# Antibody swaps against a bacterial tautomerase-like protein

The starting design is an antibody Fv that sits on a helix and neighbouring loop of its target, a bacterial 4-oxalocrotonate tautomerase-like domain-containing protein. All structures and binding effects here are predicted; none are measured.

Target: MPHIHLKIAAGQSEENKQKLADLFTKVITENTENPDEAVSVAIEDIPKEDWKDAVYDKEIKPNIESLYKKPGYSFDE

Starting design: VH: QVQLVQSGAEVKKPGASVKVSCKASGYTFTDFFIHWVRQAPGQGLEWMGYINPYTGNAKYNEKFKGKATMTSDTSASTAYMELSSLRSDDTAVYYCARGSEDSGALAYWGQGTTVTVSS VL: DIVMTQSPSTLSASVGDRVTITCKASQSVYKNLAWYQQKPGKAPKLLISDATSLQSGVPSRFSGSGSGTEFTLTISSLQPDDFATYFCQQYFRHPTTFGQGTKLEIK

Co-folded model of the target and the binder:
Amino acid sequence: MPHIHLKIAAGQSEENKQKLADLFTKVITENTENPDEAVSVAIEDIPKEDWKDAVYDKEIKPNIESLYKKPGYSFDE
Amino acid sequence: QVQLVQSGAEVKKPGASVKVSCKASGYTFTDFFIHWVRQAPGQGLEWMGYINPYTGNAKYNEKFKGKATMTSDTSASTAYMELSSLRSDDTAVYYCARGSEDSGALAYWGQGTTVTVSS
Amino acid sequence: DIVMTQSPSTLSASVGDRVTITCKASQSVYKNLAWYQQKPGKAPKLLISDATSLQSGVPSRFSGSGSGTEFTLTISSLQPDDFATYFCQQYFRHPTTFGQGTKLEIK
């Protein structure tokens, strides 16, 4: 049962977030054997000033080598 | 060229239902949500919910859950809103509207449908 | 729900005046704010989206500013066509909500 949890910089409209959730669901149902009812999507707004501490340092940097897609940015300049 | 054309004015008795239509043209109907907004006489604007024509899913302002039912017919490029169990305080102008390409702002509006509920 | 409070509720002004209308959100909506103009018997017309972005075909005397919780609509030199009711709208969270409106009248 797939669950997608998107963390995104705060500021997106609710309509845009709902459109993203619908598109994510469709990607899963078209590319796996999961039906629509098996998919859930959560979208979490992260204030931009918190992105480094809440997301980058906690999840991205420690796992950089295991990511299926790496960021083009860094906070370690 | 984006145009939303709504069905005509309705006069109903309390307890009846009404179904308002909103025919869209000038864009790909399934690419944008259709919102419904009401305006009671002399009052401000109140968001009721939307239909996503791509999925057929609707989302409602909690205030209108059970009162409004929002659907669409993609083959006709038309959205519908049905109001059930009408009361005199449901008397209002009902607008359909489409979002802009870049934001959740409502860039395109139908002309409005006046629904009058009187005994 | 995010409450949008407009001030003033009614504004009397003369042609050529500079007018400002304010909109306060009960919590941050970032820049997810629009301004609409509505004339009697007509649908609302989108003037400004994303707090500051002027819609195509809207006269440049209209401008928007602000972010977070406080926003303003400014008409730099009022014209006869500008006498109408103005609404702000937040679209950061559902339910999307509108201010109660500001009626702009001839003095």

Numbering is sequential along each chain. Heavy-chain F33 lies against target E15, Q18 and K19, while heavy-chain H35, N52 and Y54 hydrogen-bond to target E15, D22 and K26, respectively. The light chain covers target A10 to E14 and reaches D45. Each design is made from, and compared with, the best so far, called the parent sequence.

## Heavy-chain G104F, light-chain N32Y

Q: If you tried these swaps, what would you anticipate for binding?

A: A predicted decline. Heavy-chain G104 grazes target S13 and E15, and light-chain N32 hydrogen-bonds to the target's G11 backbone. Rings may fit poorly here, but the variant has no reliable pose to confirm that.

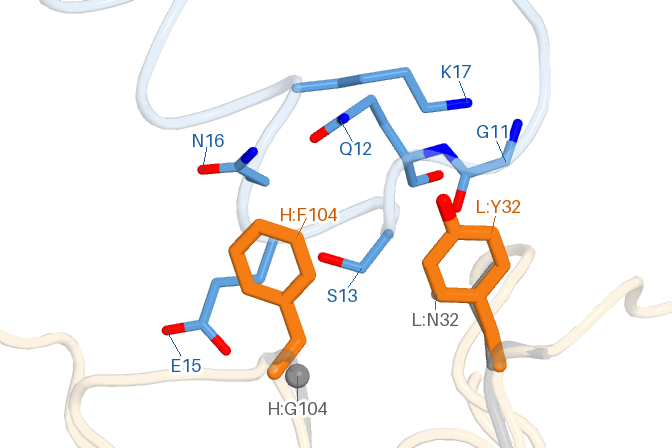
Heavy-chain G104F and light-chain N32Y are overlaid on the parent pose, old side chains gray and new orange, with target residues including G11, S13 and E15 blue. Only one of the repeated predictions is pictured each time, with dashes for its possible hydrogen bonds; the description keeps to bonds found in a majority of the models.

## Heavy-chain Y54D, light-chain N32F

Q: Would these swaps likely compromise the binder's hold?

A: Yes, the predicted hold weakens. Heavy-chain Y54 packs against and hydrogen-bonds to target K26. The new contacts are uncertain, but phenylalanine cannot replace the hydrogen bond from light-chain N32.

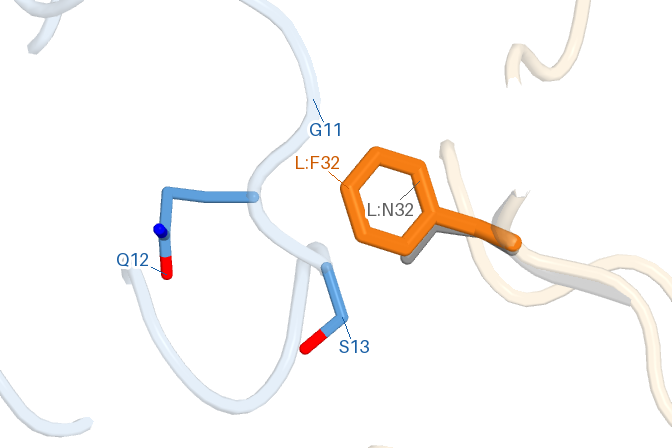
Light-chain N32F is overlaid on the parent pose beside target G11, Q12 and S13.

## Heavy-chain G99R, light-chain H94T

Q: Is binding worse or better with these swaps?

A: Far better, as modelled, and this becomes the parent sequence. Heavy-chain G99 has no steady contact, whereas arginine lies against target E15 and forms a salt bridge with it. Light-chain 94 meets target E14 either way. Heavy-chain Y50 now engages target E14 and Q18, and heavy-chain F33 gains a backbone hydrogen bond to target E15, though light-chain F92 leaves target G11. Charge pairing plausibly explains the gain, but neither swap is tested alone.

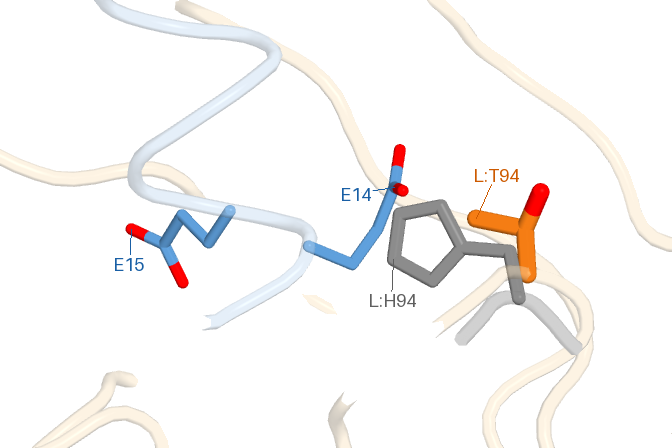
Light-chain H94T appears with target E14 and E15.

## Heavy-chain D31A and Y54M

Q: Could you say whether these swaps are favourable for binding?

A: They are predicted to be strongly unfavourable. In the parent sequence, heavy-chain D31 makes a backbone hydrogen bond to target K19, and heavy-chain Y54 rests on target L23 and K26. Losing an acid and a ring near these lysines may hurt, although the variant's placement is unresolved.

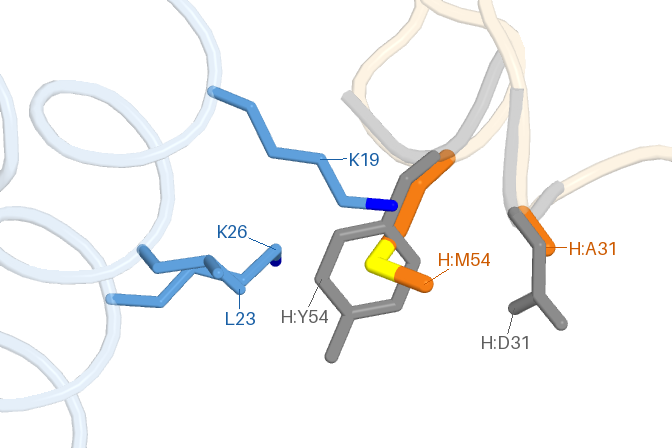
Heavy-chain D31A and Y54M are overlaid on the parent pose near target K19, L23 and K26.

## Heavy-chain N52D and Y54R

Q: True or false: this design binds less tightly than the parent sequence.

A: True, far less tightly by prediction. Heavy-chain N52 hydrogen-bonds to target D22. No dependable pose emerges, but repulsion is plausible: aspartate would face that acid, and arginine the target's K19 and K26.

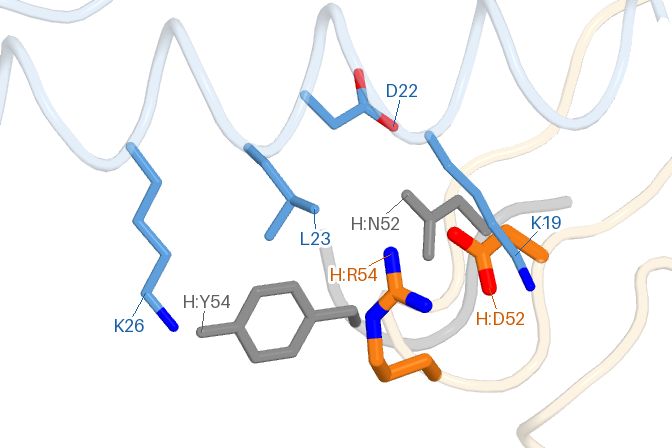
Heavy-chain N52D and Y54R appear with target K19, D22, L23 and K26.

## Heavy-chain R99Y, light-chain T94V

Q: What would you expect these swaps to do to binding?

A: A steep predicted decline. Tyrosine cannot keep the salt bridge from heavy-chain R99 to target E15, and valine removes a hydroxyl beside target E14. Either could matter; the new contacts are unknown.

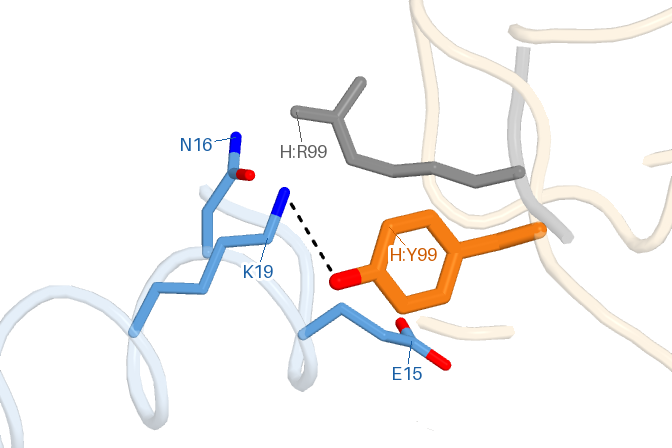
Heavy-chain R99Y appears with target E15, N16 and K19.

## Heavy-chain H35P and R99G

Q: Would these swaps likely loosen the hold?

A: Yes, severely, as modelled. Both original side chains engage target E15, and proline may also distort the antibody's backbone. Without a trustworthy pose, losing that anchor remains an inferred explanation.

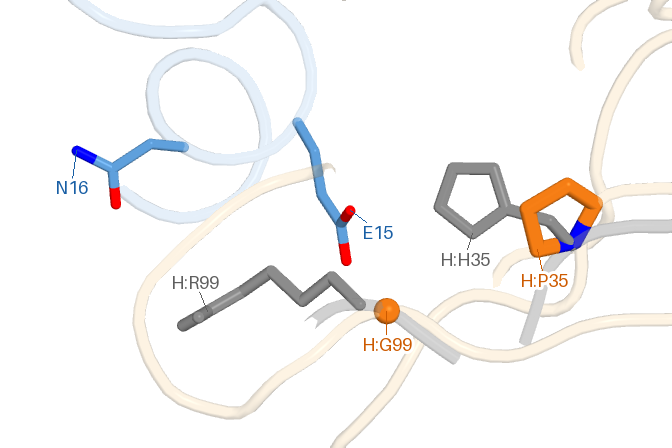
Heavy-chain H35P and R99G appear with target E15 and N16.

## Heavy-chain F33T, light-chain F92R

Q: Do these swaps compromise recognition of the target?

A: Yes, predicted recognition suffers greatly. Heavy-chain F33 spans target E15, Q18 and K19, while light-chain F92 lies against target D45 and makes backbone hydrogen bonds to E14 and K17. The replacements cannot be placed reliably, but probably lack the rings' broad packing.

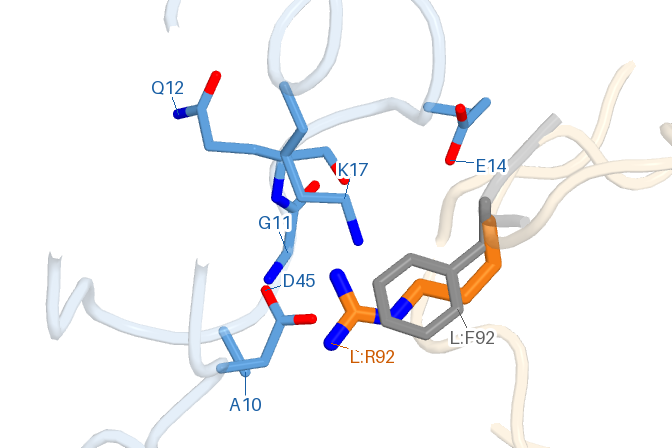
Light-chain F92R is overlaid on the parent pose near target G11, E14, K17 and D45.

## Light-chain Y30W and N32H

Q: True or false: these swaps weaken binding.

A: True, computed binding is far weaker. Light-chain Y30 covers target A10 and G11, beside the hydrogen bond from light-chain N32. Different shapes may spoil this fit to the loop, though the resulting arrangement is uncertain.

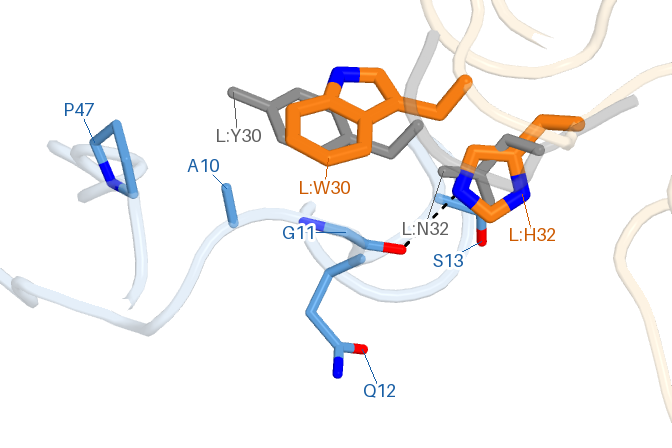
Light-chain Y30W and N32H appear with target A10 to S13 and P47.

## Heavy-chain Y54E, light-chain R93H

Q: Is this pair a favourable change for binding?

A: Yes, it is predicted to be favourable, and both swaps carry forward. Heavy-chain 54 trades packing on target L23 and K26 for salt bridges with K19 and K26. Light-chain H93 only brushes the target, giving up arginine's salt bridge with target D45 but also its like-charge encounter with K17. Light-chain F92 loses its backbone bond to target E14.

Better charge matching may outweigh these losses. The earlier heavy-chain Y54D also supplies an acid, but a shorter one, accompanied by the loss of light-chain N32.

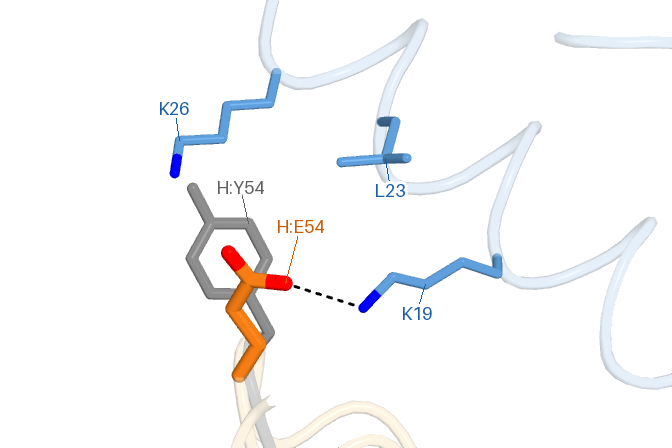
Heavy-chain Y54E appears with target K19, L23 and K26.

## Light-chain Y30N and F92K

Q: Do these swaps compromise recognition?

A: Yes, modelled recognition falls sharply. They remove the rings lying against target A10, G11 and D45. Lysine might seem suited to that aspartate, but no convincing pose supports the pairing.

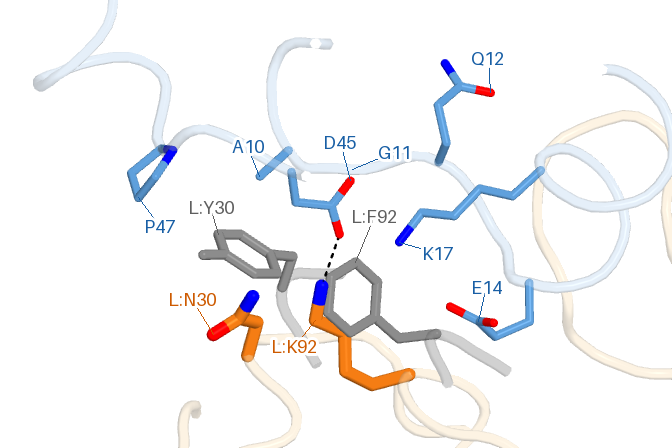
Light-chain Y30N and F92K appear with target residues including A10, G11, K17 and D45.

## Light-chain N32F and Y91H

Q: True or false: this design binds less tightly than the parent sequence.

A: True, by a wide predicted margin. Both original residues touch target S13; light-chain N32 also bonds to target G11, and light-chain Y91 pairs backbones with target E14. The swaps may disrupt this network, though their contacts are unresolved.

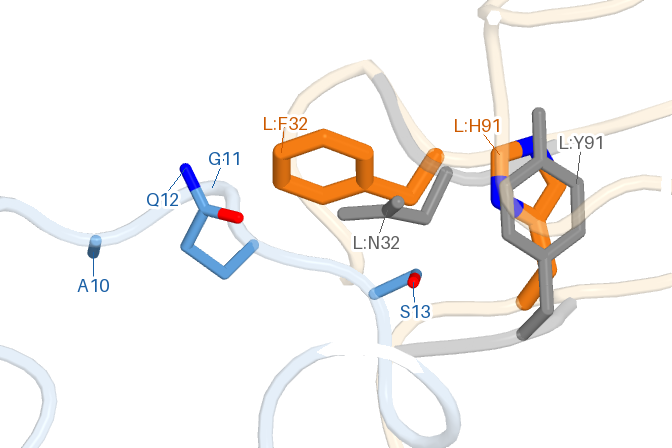
Light-chain N32F and Y91H are overlaid on the parent pose beside target A10 to S13.

## Heavy-chain R99Y, light-chain Y91D

Q: What outcome for binding would you anticipate from these swaps?

A: A large predicted decline. Target E15 loses its arginine partner, while a new acid would sit near target E14. Charge mismatch is a reasonable inference, with no settled pose to check it against.

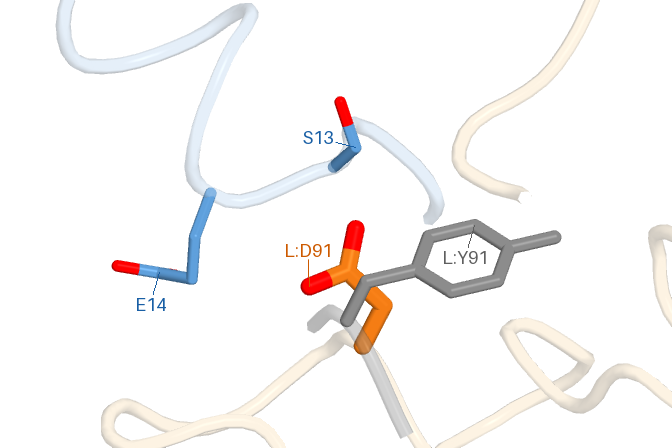
Light-chain Y91D appears with target S13 and E14.

## Heavy-chain F32R and H35K

Q: Would these swaps likely compromise the hold?

A: Yes, the expected hold is far weaker. Heavy-chain F32 has no steady target contact, and heavy-chain H35 hydrogen-bonds to target E15. Lysine could in principle pair with that acid, so with the new pose uncertain, contacts do not explain this result.

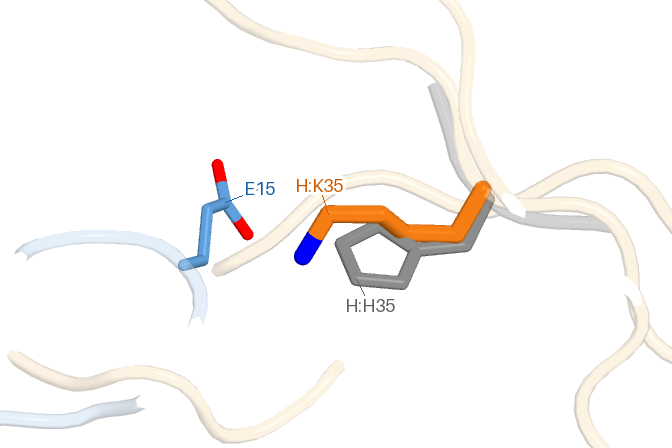
Heavy-chain H35K is overlaid on the parent pose beside target E15.

## Heavy-chain T55I, light-chain T94H

Q: Is binding worse or better with these swaps?

A: Better by prediction, and both are kept. Heavy-chain T55 only skims target D22, whereas the larger isoleucine packs against it. The restored light-chain H94 still meets target E14. Heavy-chain Y50 adds packing on target E15, and light-chain N32 a bond to the target's Q12 backbone, while light-chain Y30 and Y91 lose packing on target G11 and S13, respectively. Either swap could drive the gain.

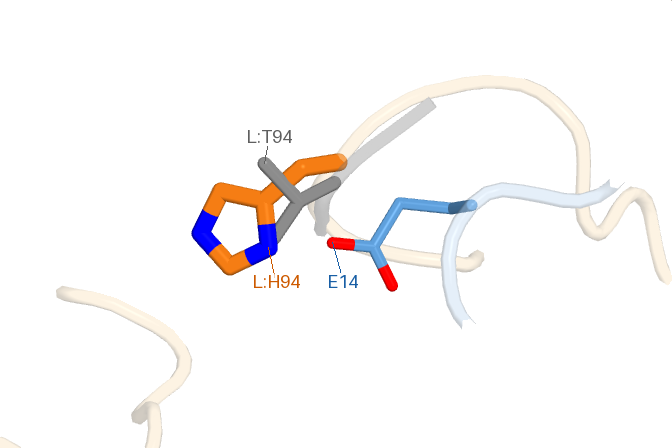
Light-chain T94H appears with target E14.

## Heavy-chain F33K, light-chain N32S

Q: Could you say whether this pair favours binding?

A: It is predicted to be highly unfavourable. Lysine replaces the ring lying on target E15, Q18 and K19, and serine may be too short to bond to the target's G11 and Q12 backbone. Neither new side chain can be located confidently.

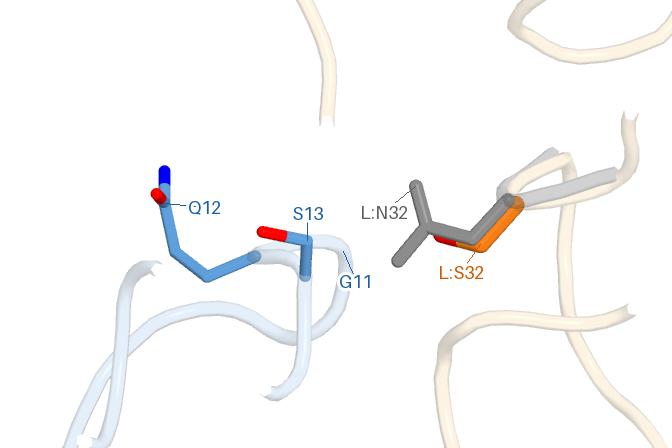
Light-chain N32S is overlaid on the parent pose beside target G11, Q12 and S13.

## What this target wants

The best design carries heavy-chain Y54E, T55I and G99R with light-chain R93H. It is predicted to bind far better than the start, through a confidently modelled interface.

Final design: VH: QVQLVQSGAEVKKPGASVKVSCKASGYTFTDFFIHWVRQAPGQGLEWMGYINPEIGNAKYNEKFKGKATMTSDTSASTAYMELSSLRSDDTAVYYCARRSEDSGALAYWGQGTTVTVSS VL: DIVMTQSPSTLSASVGDRVTITCKASQSVYKNLAWYQQKPGKAPKLLISDATSLQSGVPSRFSGSGSGTEFTLTISSLQPDDFATYFCQQYFHHPTTFGQGTKLEIK

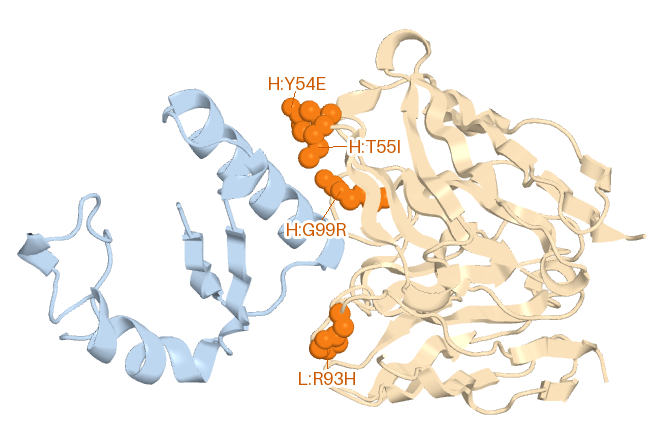
The final complex shows the target pale blue, the binder pale orange and side chains that differ from the start as orange spheres.

The predictions favour matched charges along the target helix: heavy-chain R99, supported by H35, at target E15; heavy-chain K59, supported by Y50, at target E14; and heavy-chain E54 between target K19 and K26. At target D22, they favour the neutral amide of heavy-chain N52 and packing from I55. They also favour aromatic rings at heavy-chain 33 and light-chain 30, 91 and 92, with light-chain N32 bonding to the target loop's backbone. Light-chain 94 accepts histidine or threonine.

Because the swaps come in pairs, individual preferences remain inferences. The predictions argue against replacing light-chain N32, stripping those rings, disturbing the partners of target E15, or placing like charges face to face.